# Fitting a minibinder to an archaeal cupin domain

Let's begin with the surface our binder covers: a stretch of beta strands rich in hydrophobic side chains, bordered by loops that mix greasy and charged residues. It belongs to our target, the sugar 3,4-ketoisomerase QdtA cupin domain-containing protein from a Candidatus Bathyarchaeota archaeon.

Here is the target sequence: MQVKVITMEPRKEPVKLIIDDRGFLSQIFDGKNDKITFNGLDYLELPKIRRIYLVGNFSKNIIRGMHYHEKEWKYFFVIKGSAKFVVSPEDKPTEKTKIFVLSDKKPEVLIVPPKNYNGWKALEEGTLILGMSNFSLEESLKDDKRIPVTNFLDLFKVKSM

And here is our starting design, an 87-residue minibinder: SSYTLVNLFLYETKKGAQKLIVIVFDFTDEGVSMRVFNFQFGSDNEPWLFTDEDFRRAFELAQELHREGKSPEEIQRRLREFLESLI

Predicted starting complex, target first:
């Protein structure tokens, strides 16, 4: 059996807000472009979703991670609030380690390919994250390596502006 | 008190693309807001499950139930029933 291997770097993609009805629908409606797609001609087709979950934190001080998967793809979308994600191919920070901030103020999906340590911290209380994966829970648990966040703690600190 | 309700619809198109519709309702003392996000995996030009009018009707239902003081559980049940009735 031949299996196509899809690889890419972790990255964010914009997500168009279709409707924001906080008062007046007509002010944010664009009848020309009602859907969000990942351009099928510009990149490899992403693996389909087989699991969707919601995750929140009881406190913004909580860091979740680090998780590492050999084969599983994960996609993260912040429904409410904001969060910092740290994504690294190595179990310690290197020049390839990336930091992404996602917020409901600028909708984006974070794409985390396999073979990346990943973790996140909410930046506001009440942050709600939609997690999506091409693996069922059972498959994910069989492909889940975890390490403490210790090597990445400095990257999760919120810096004064 | 404030809270958020999320409705998800995941399906495959005839050409094998996968579509996910995320409908987010935020409830506060000030009122209700609704946001809709469409995710598509793979190329496809089929219409999405819900029209803008369908979303407007769902939003109006959420607003009415909130004004009536219905519980979050009842509002979610009613919203899910309405949206499912359209497919």
């Amino acid at each position: 059996m031949q299996v196509k291997v899809i690889t890419m770097e972790p990255r964010k993609e914009p997500v168009k807000l279709i409707i924001d009805d906080r008062g007046f629908l007509s002010q944010i409606f664009d009848g020309k472009n009602d859907k969000i797609t990942f351009n099928g001609l510009d990149y490899l087709e992403l693996p389909k979703i087989r699991r969707i979950y919601l995750v929140g934190n009881f406190s913004k001080n909580i860091i979740r991670g680090m998780h590492y998967h050999e084969k599983e793809w994960k996609y993260f979308f912040v429904i409410k609030g904001s969060a910092k994600f740290v994504v690294s191919p190595e179990d310690k920070p290197t020049e390839k380690t990336k930091i992404f901030v996602l917020s409901d103020k600028k909708p984006e999906v974070l794409i985390v390919p396999p073979k990346n340590y990943n973790g996140w911290k909410a930046l506001e209380e009440g942050t709600l994250i939609l997690g999506m994966s091409n693996f069922s829970l059972e498959e994910s648990l069989k492909d889940d390596k975890r390490i403490p966040v210790t090597n990445f703690l400095d990257l999760f600190k919120v810096k004064s502006m | 008190s404030s809270y958020t309700l999320v409705n998800l619809f995941l399906y495959e198109t005839k050409k094998g693309a996968q579509k996910l519709i995320v409908i987010v309702f935020d409830f506060t003392d000030e009122g209700v807001s609704m946001r809709v996000f469409n995710f598509q995996f793979g190329s496809d030009n089929e219409p999405w499950l819900f029209t803008d009018e369908d979303f407007r009707r769902a939003f109006e239902l959420a607003q009415e139930l909130h004004r009536e003081g219905k519980s979050p559980e009842e509002i979610q049940r009613r919203l899910r029933e309405f949206l499912e009735s359209l497919i």

The binder meets the target mainly through three strands. Each variant makes one substitution in the working design, meaning the best design so far. All the structures and binding changes we discuss come from computational prediction, and none is measured.

## 1. G to V at position 42

We start in a binder loop, where G42 has no steady contact with the target. Changing it to valine leaves predicted affinity about as it is, so we keep glycine.

The valine finds no lasting partner either. The binder shifts and gives up some contacts, including that of its V6 with target I79, at no evident net cost.

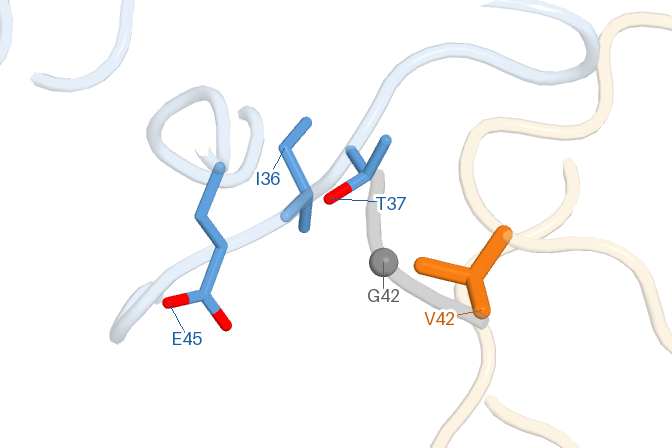
G to V at binder position 42, with the old residue in gray, the new one in orange, and target I36, T37 and E45 in blue. These views use one predicted model apiece and draw its polar contacts as dashes; the discussion ignores those that don't recur across predictions.

## 2. F to V at position 41

On the binder's third strand, F41 rests against target L46, I49 and Y75. With valine here, modelled binding is on par with the working design, which stays unchanged.

The smaller side chain keeps target L46 and, in a shifted pose, meets K48. I infer that this spot can accept a hydrophobic group other than an aromatic ring.

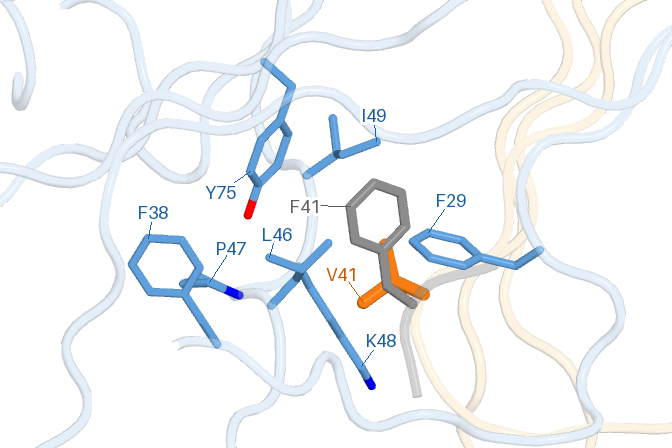
F to V at binder position 41, shown with target residues including L46, K48, I49 and Y75.

## 3. F to E at position 37

On the same strand, F37 nestles among target V15, L17, F77 and P107. Given glutamate instead, the binder is predicted to hold the target more loosely, so phenylalanine stays.

Glutamate retains only target F77. The binder moves, and its M34 and V36 lose backbone hydrogen bonds to target D21 and I18. A charged group is probably a poor replacement for a ring in such oily surroundings.

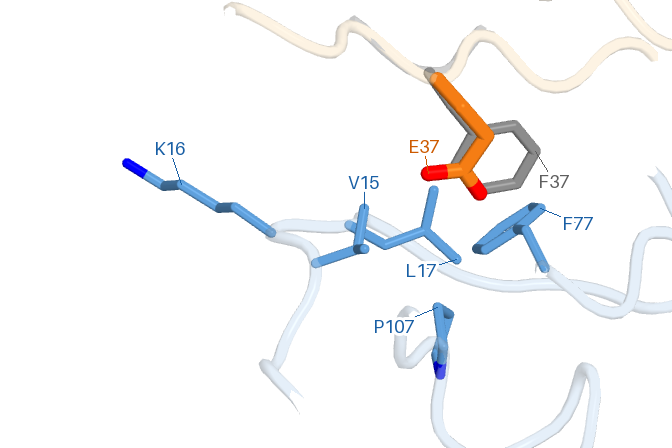
F to E at binder position 37, with the old binder laid onto the new pose beside target V15, K16, L17, F77 and P107.

## 4. N to W at position 38

Next door, binder N38 leans on target I18. Tryptophan here leaves computed affinity roughly where it was, and we do not carry it forward.

The pose, however, is different. W38 lies against target L25, S26 and Q27, with backbone hydrogen bonds to S26 and I28. The strand seems to have found an alternative, comparable place to sit.

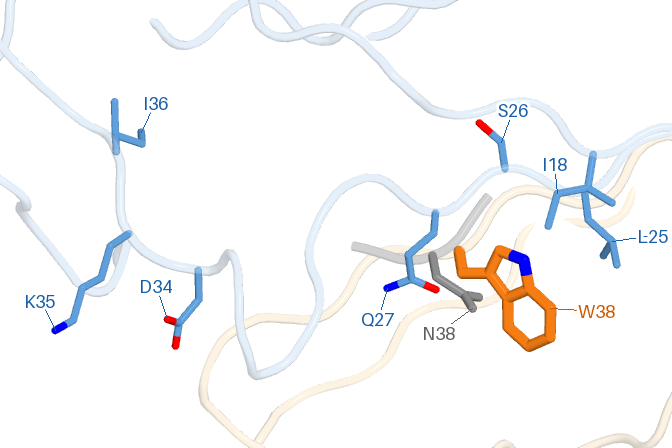
N to W at binder position 38, with target residues including I18, L25, S26 and Q27.

## 5. V to I at position 36

Binder V36, also on the third strand, touches target I18 and I19 and pairs with their backbone. For binding, isoleucine is expected to be about equal, so we retain valine.

Again the binder docks differently, with I36 against target L25 and hydrogen bonded to the backbone of S26. That one extra carbon accompanies such a move suggests the strand's placement is not firmly settled.

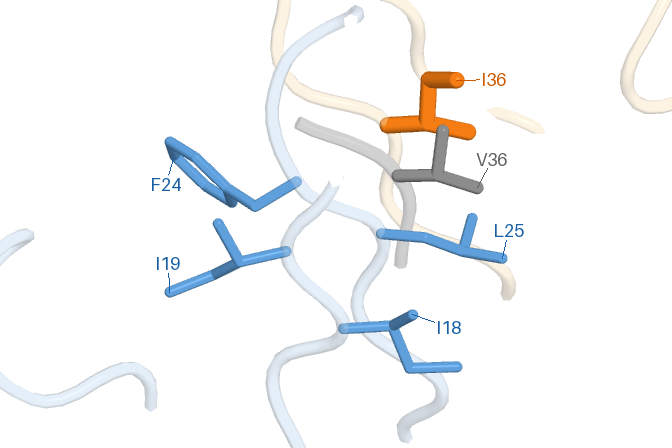
V to I at binder position 36, alongside target I18, I19, F24 and L25.

## 6. N to Q at position 38

Now we lengthen binder N38, the neighbor of target I18, while keeping its amide. This variant is predicted to bind much like the working design, and we set it aside.

Q38 contacts target Q27 and pairs with the backbone of I28. As the pose shifts, binder V6, S33 and M34 lose contacts, so gains and losses may simply cancel.

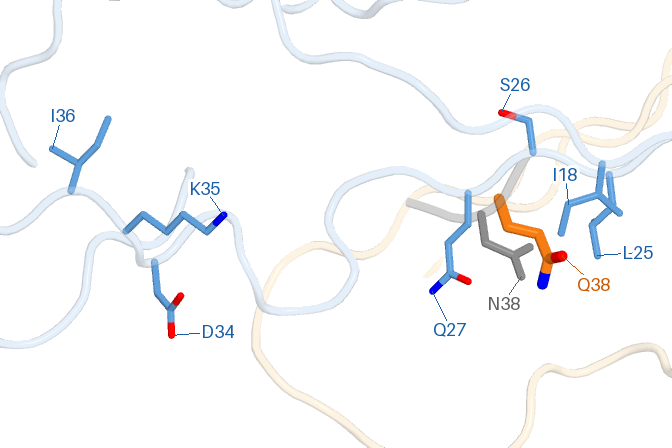
N to Q at binder position 38, with target I18, L25, S26 and Q27 among the residues drawn.

## 7. V to N at position 6

Over on the first strand, binder V6 sits against target I79. Substituting asparagine weakens predicted affinity, so valine remains.

N6 only grazes target L54, I79 and L128. The shifted binder brings its L10 onto target I52, but its V36 loses backbone pairing with target I18 and I19. A polar amide likely suits this aliphatic patch less well than valine does.

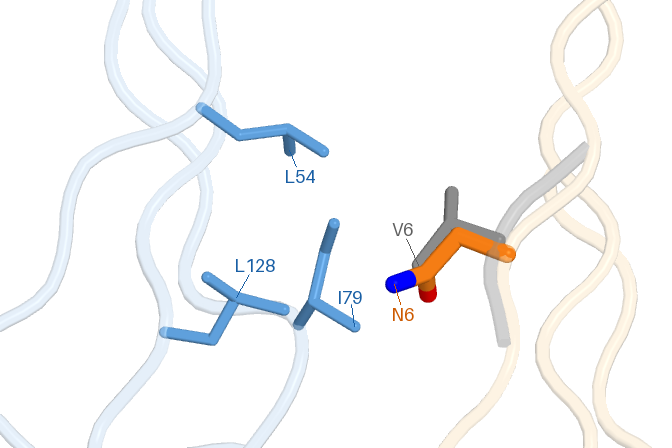
V to N at binder position 6, shown with target L54, I79 and L128.

## 8. Q to H at position 18

On the second strand, binder Q18 lies along target K48 and I49 and hydrogen bonds to the I49 backbone. In modelled binding, the histidine variant is inferior to the working design, and we keep glutamine.

Histidine preserves the hydrogen bond and the K48 contact but no longer fits snugly against I49, and the binder's third strand loses contacts too. Perhaps the rigid ring cannot both bond and pack as flexible glutamine does.

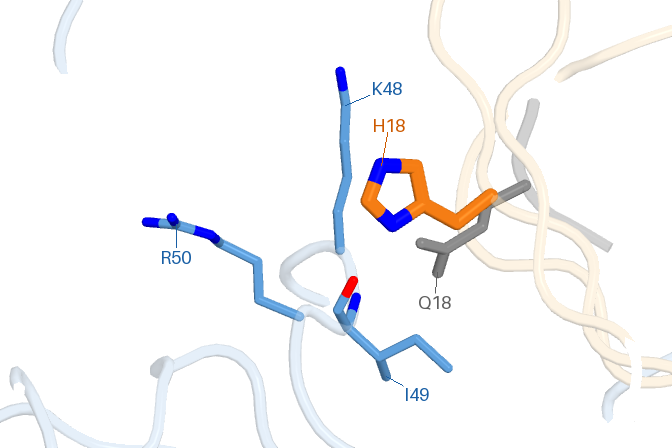
Q to H at binder position 18, beside target K48, I49 and R50.

## 9. N to G at position 38

Here we remove the side chain of binder N38, which rests on target I18. The binder is predicted to grip more tightly, and this variant becomes the working design.

Glycine itself merely brushes the target's F38, while the pose adjusts and binder F41 gains contact with target K48. Neither tryptophan nor glutamine helped here, so having no side chain may let the strand settle better, though the contacts alone do not establish that.

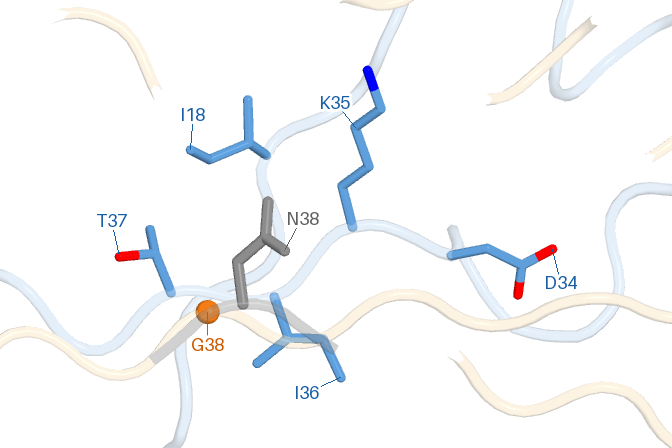
N to G at binder position 38, with target I18, D34, K35, I36 and T37.

## 10. G to Y at position 38

We now put tyrosine in place of binder G38, which only skims the target's F38. Computed affinity falls, so we stay with glycine.

Y38 meets target Q27 and makes backbone hydrogen bonds with I28 and F29. Notice that extra contacts at one residue need not help the whole interface. The ring may steer the strand into a less favorable position.

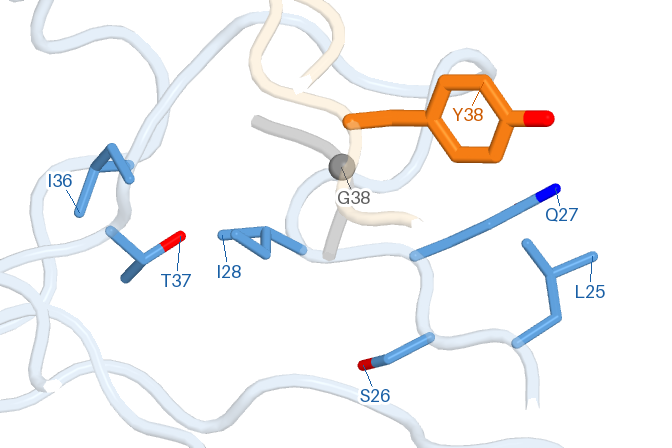
G to Y at binder position 38, with target residues including L25, S26, Q27 and I28.

## 11. S to P at position 43

In the loop after the third strand, binder S43 makes only glancing contact with target D42. With proline, predicted binding is superior to the working design, so we carry P43 forward along with G38.

The proline settles against target Y43, and binder Q40 and G42 gain backbone hydrogen bonds with target L44. Proline restricts the backbone and sits well on aromatic rings, so it plausibly holds this segment in a shape suited to pairing.

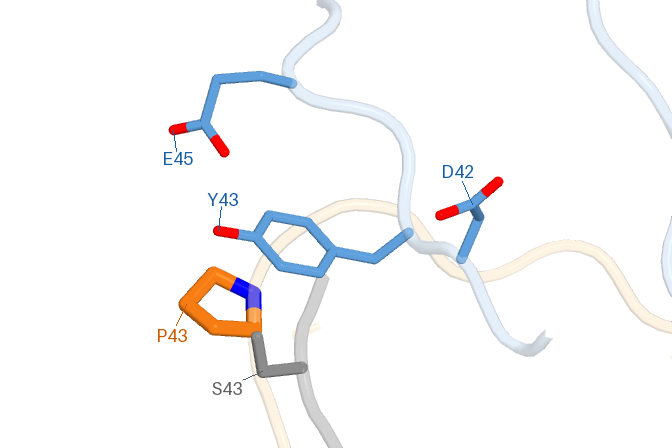
S to P at binder position 43, next to target D42, Y43 and E45.

## 12. E to L at position 30

Binder E30 lies in another loop, without a consistent target partner. With leucine there, the binder is expected to attach more loosely, and glutamate stays.

Leucine has no regular partner either, yet the pose shifts. Binder V36 loses its backbone bond to target I18, and binder F39 and Q40 part from target V15 and Y43. Local contacts do not explain why.

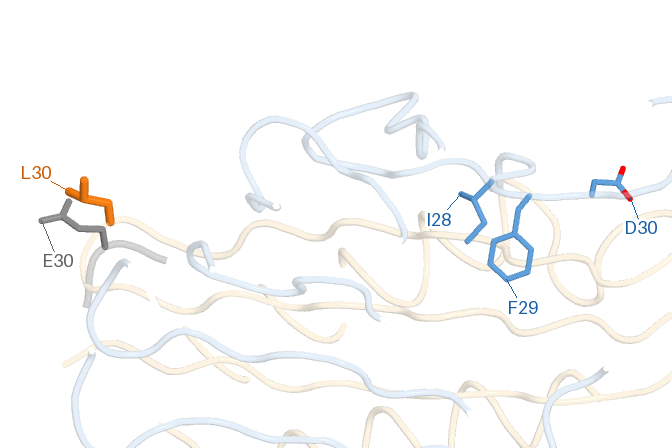
E to L at binder position 30, shown with target I28, F29 and D30.

## 13. Q to R at position 40

On the third strand, binder Q40 now presses against target Y43 and pairs with the backbone of L44. Arginine weakens predicted affinity by a large margin, so we keep glutamine.

R40 forms a salt bridge with target D42 in place of those interactions. Elsewhere, binder L10 leaves target I52, binder F39 leaves target M132, and binder V36 loses its backbone bond. The charge pair may pull the strand out of alignment, costing much more than it supplies.

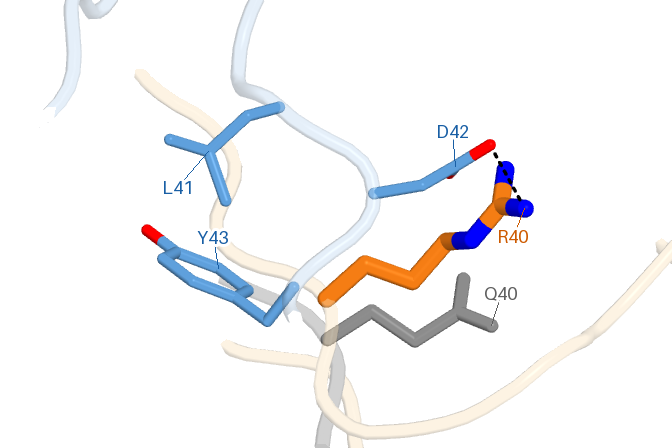
Q to R at binder position 40, alongside target L41, D42 and Y43.

## 14. R to F at position 35

Earlier on that strand, binder R35 hydrogen bonds to the backbone of target I79. Phenylalanine puts modelled binding below that of the working design, and arginine remains.

The ring lies against target D20 instead, and binder L10 loses touch with target I52. The likely problem is that a phenyl side chain cannot donate the hydrogen bond.

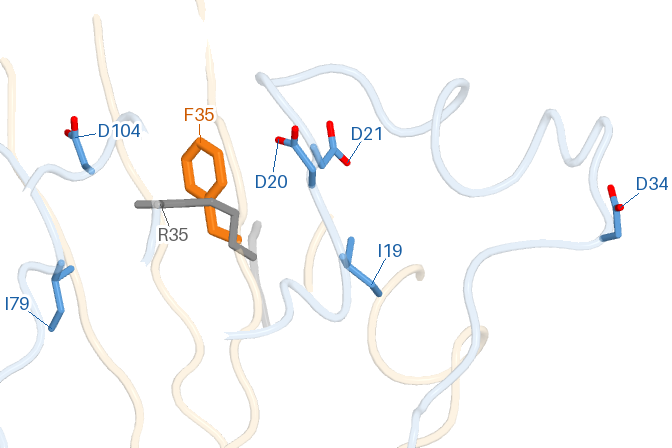
R to F at binder position 35, with target residues including I19, D20, D21 and I79.

## 15. G to Q at position 38

In the working design, binder G38 lightly brushes target V15, K16 and I18. With glutamine, the binder is predicted to hold on less tightly, so we retain glycine.

Q38 makes a backbone hydrogen bond with target I36, and F59 on the binder's helix reaches target F29. But binder V36 loses its bond to target I18, and binder F39 leaves target V15 and V109. Glutamine earlier matched asparagine, so this fits the idea that the strand sits best without a side chain here.

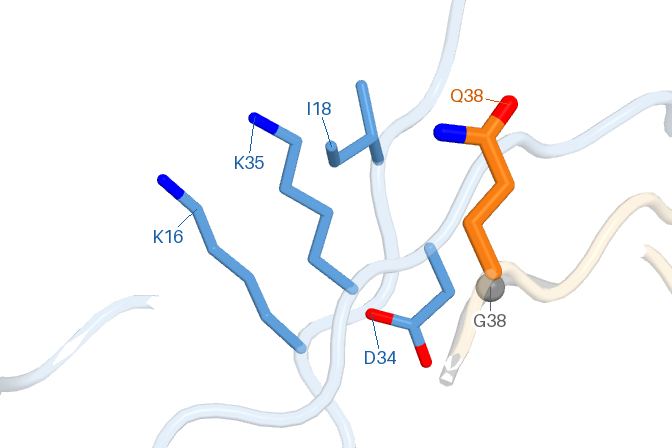
G to Q at binder position 38, with target K16, I18, D34 and K35.

## What this target wants from a binder

The best design overall combines N to G at position 38 with S to P at position 43. It is predicted to bind far better than the starting design, and its interface is modelled with confidence.

Here is its sequence: SSYTLVNLFLYETKKGAQKLIVIVFDFTDEGVSMRVFGFQFGPDNEPWLFTDEDFRRAFELAQELHREGKSPEEIQRRLREFLESLI

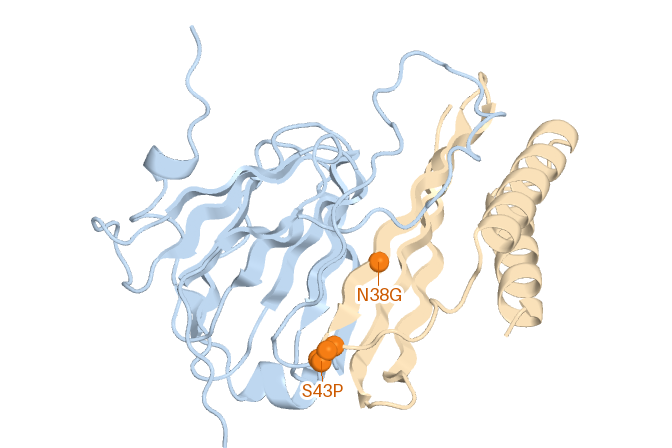
The whole final complex, with the target in pale blue, the binder in pale orange, and the changed positions 38 and 43 as orange spheres.

The predictions favor a third strand that combines backbone pairing with hydrophobic contact. Binder V36 pairs with target I18, while binder Q40 and the adjoining loop's G42 pair with target L44. Between them, aromatic F37 and F39 cover the patch around target V15 and F77, although F39 goes untested. Binder position 41 accepts phenylalanine or valine. Glycine is the preferred residue among those tried at 38, and proline at 43 suits target Y43.

Around that strand, the predictions favor hydrophobic V6 against target I79, with binder Q18 and R35 hydrogen bonding to the target backbone. Binder E12 and D26 form salt bridges with target K48 and K80, though no variant tests their value.

Finally, the predictions argue against glutamate at binder position 37, asparagine at 6, histidine at 18, phenylalanine at 35 and, for unclear reasons, leucine at 30. Above all, they disfavor arginine at 40, where a new salt bridge comes at the expense of backbone pairing and close packing.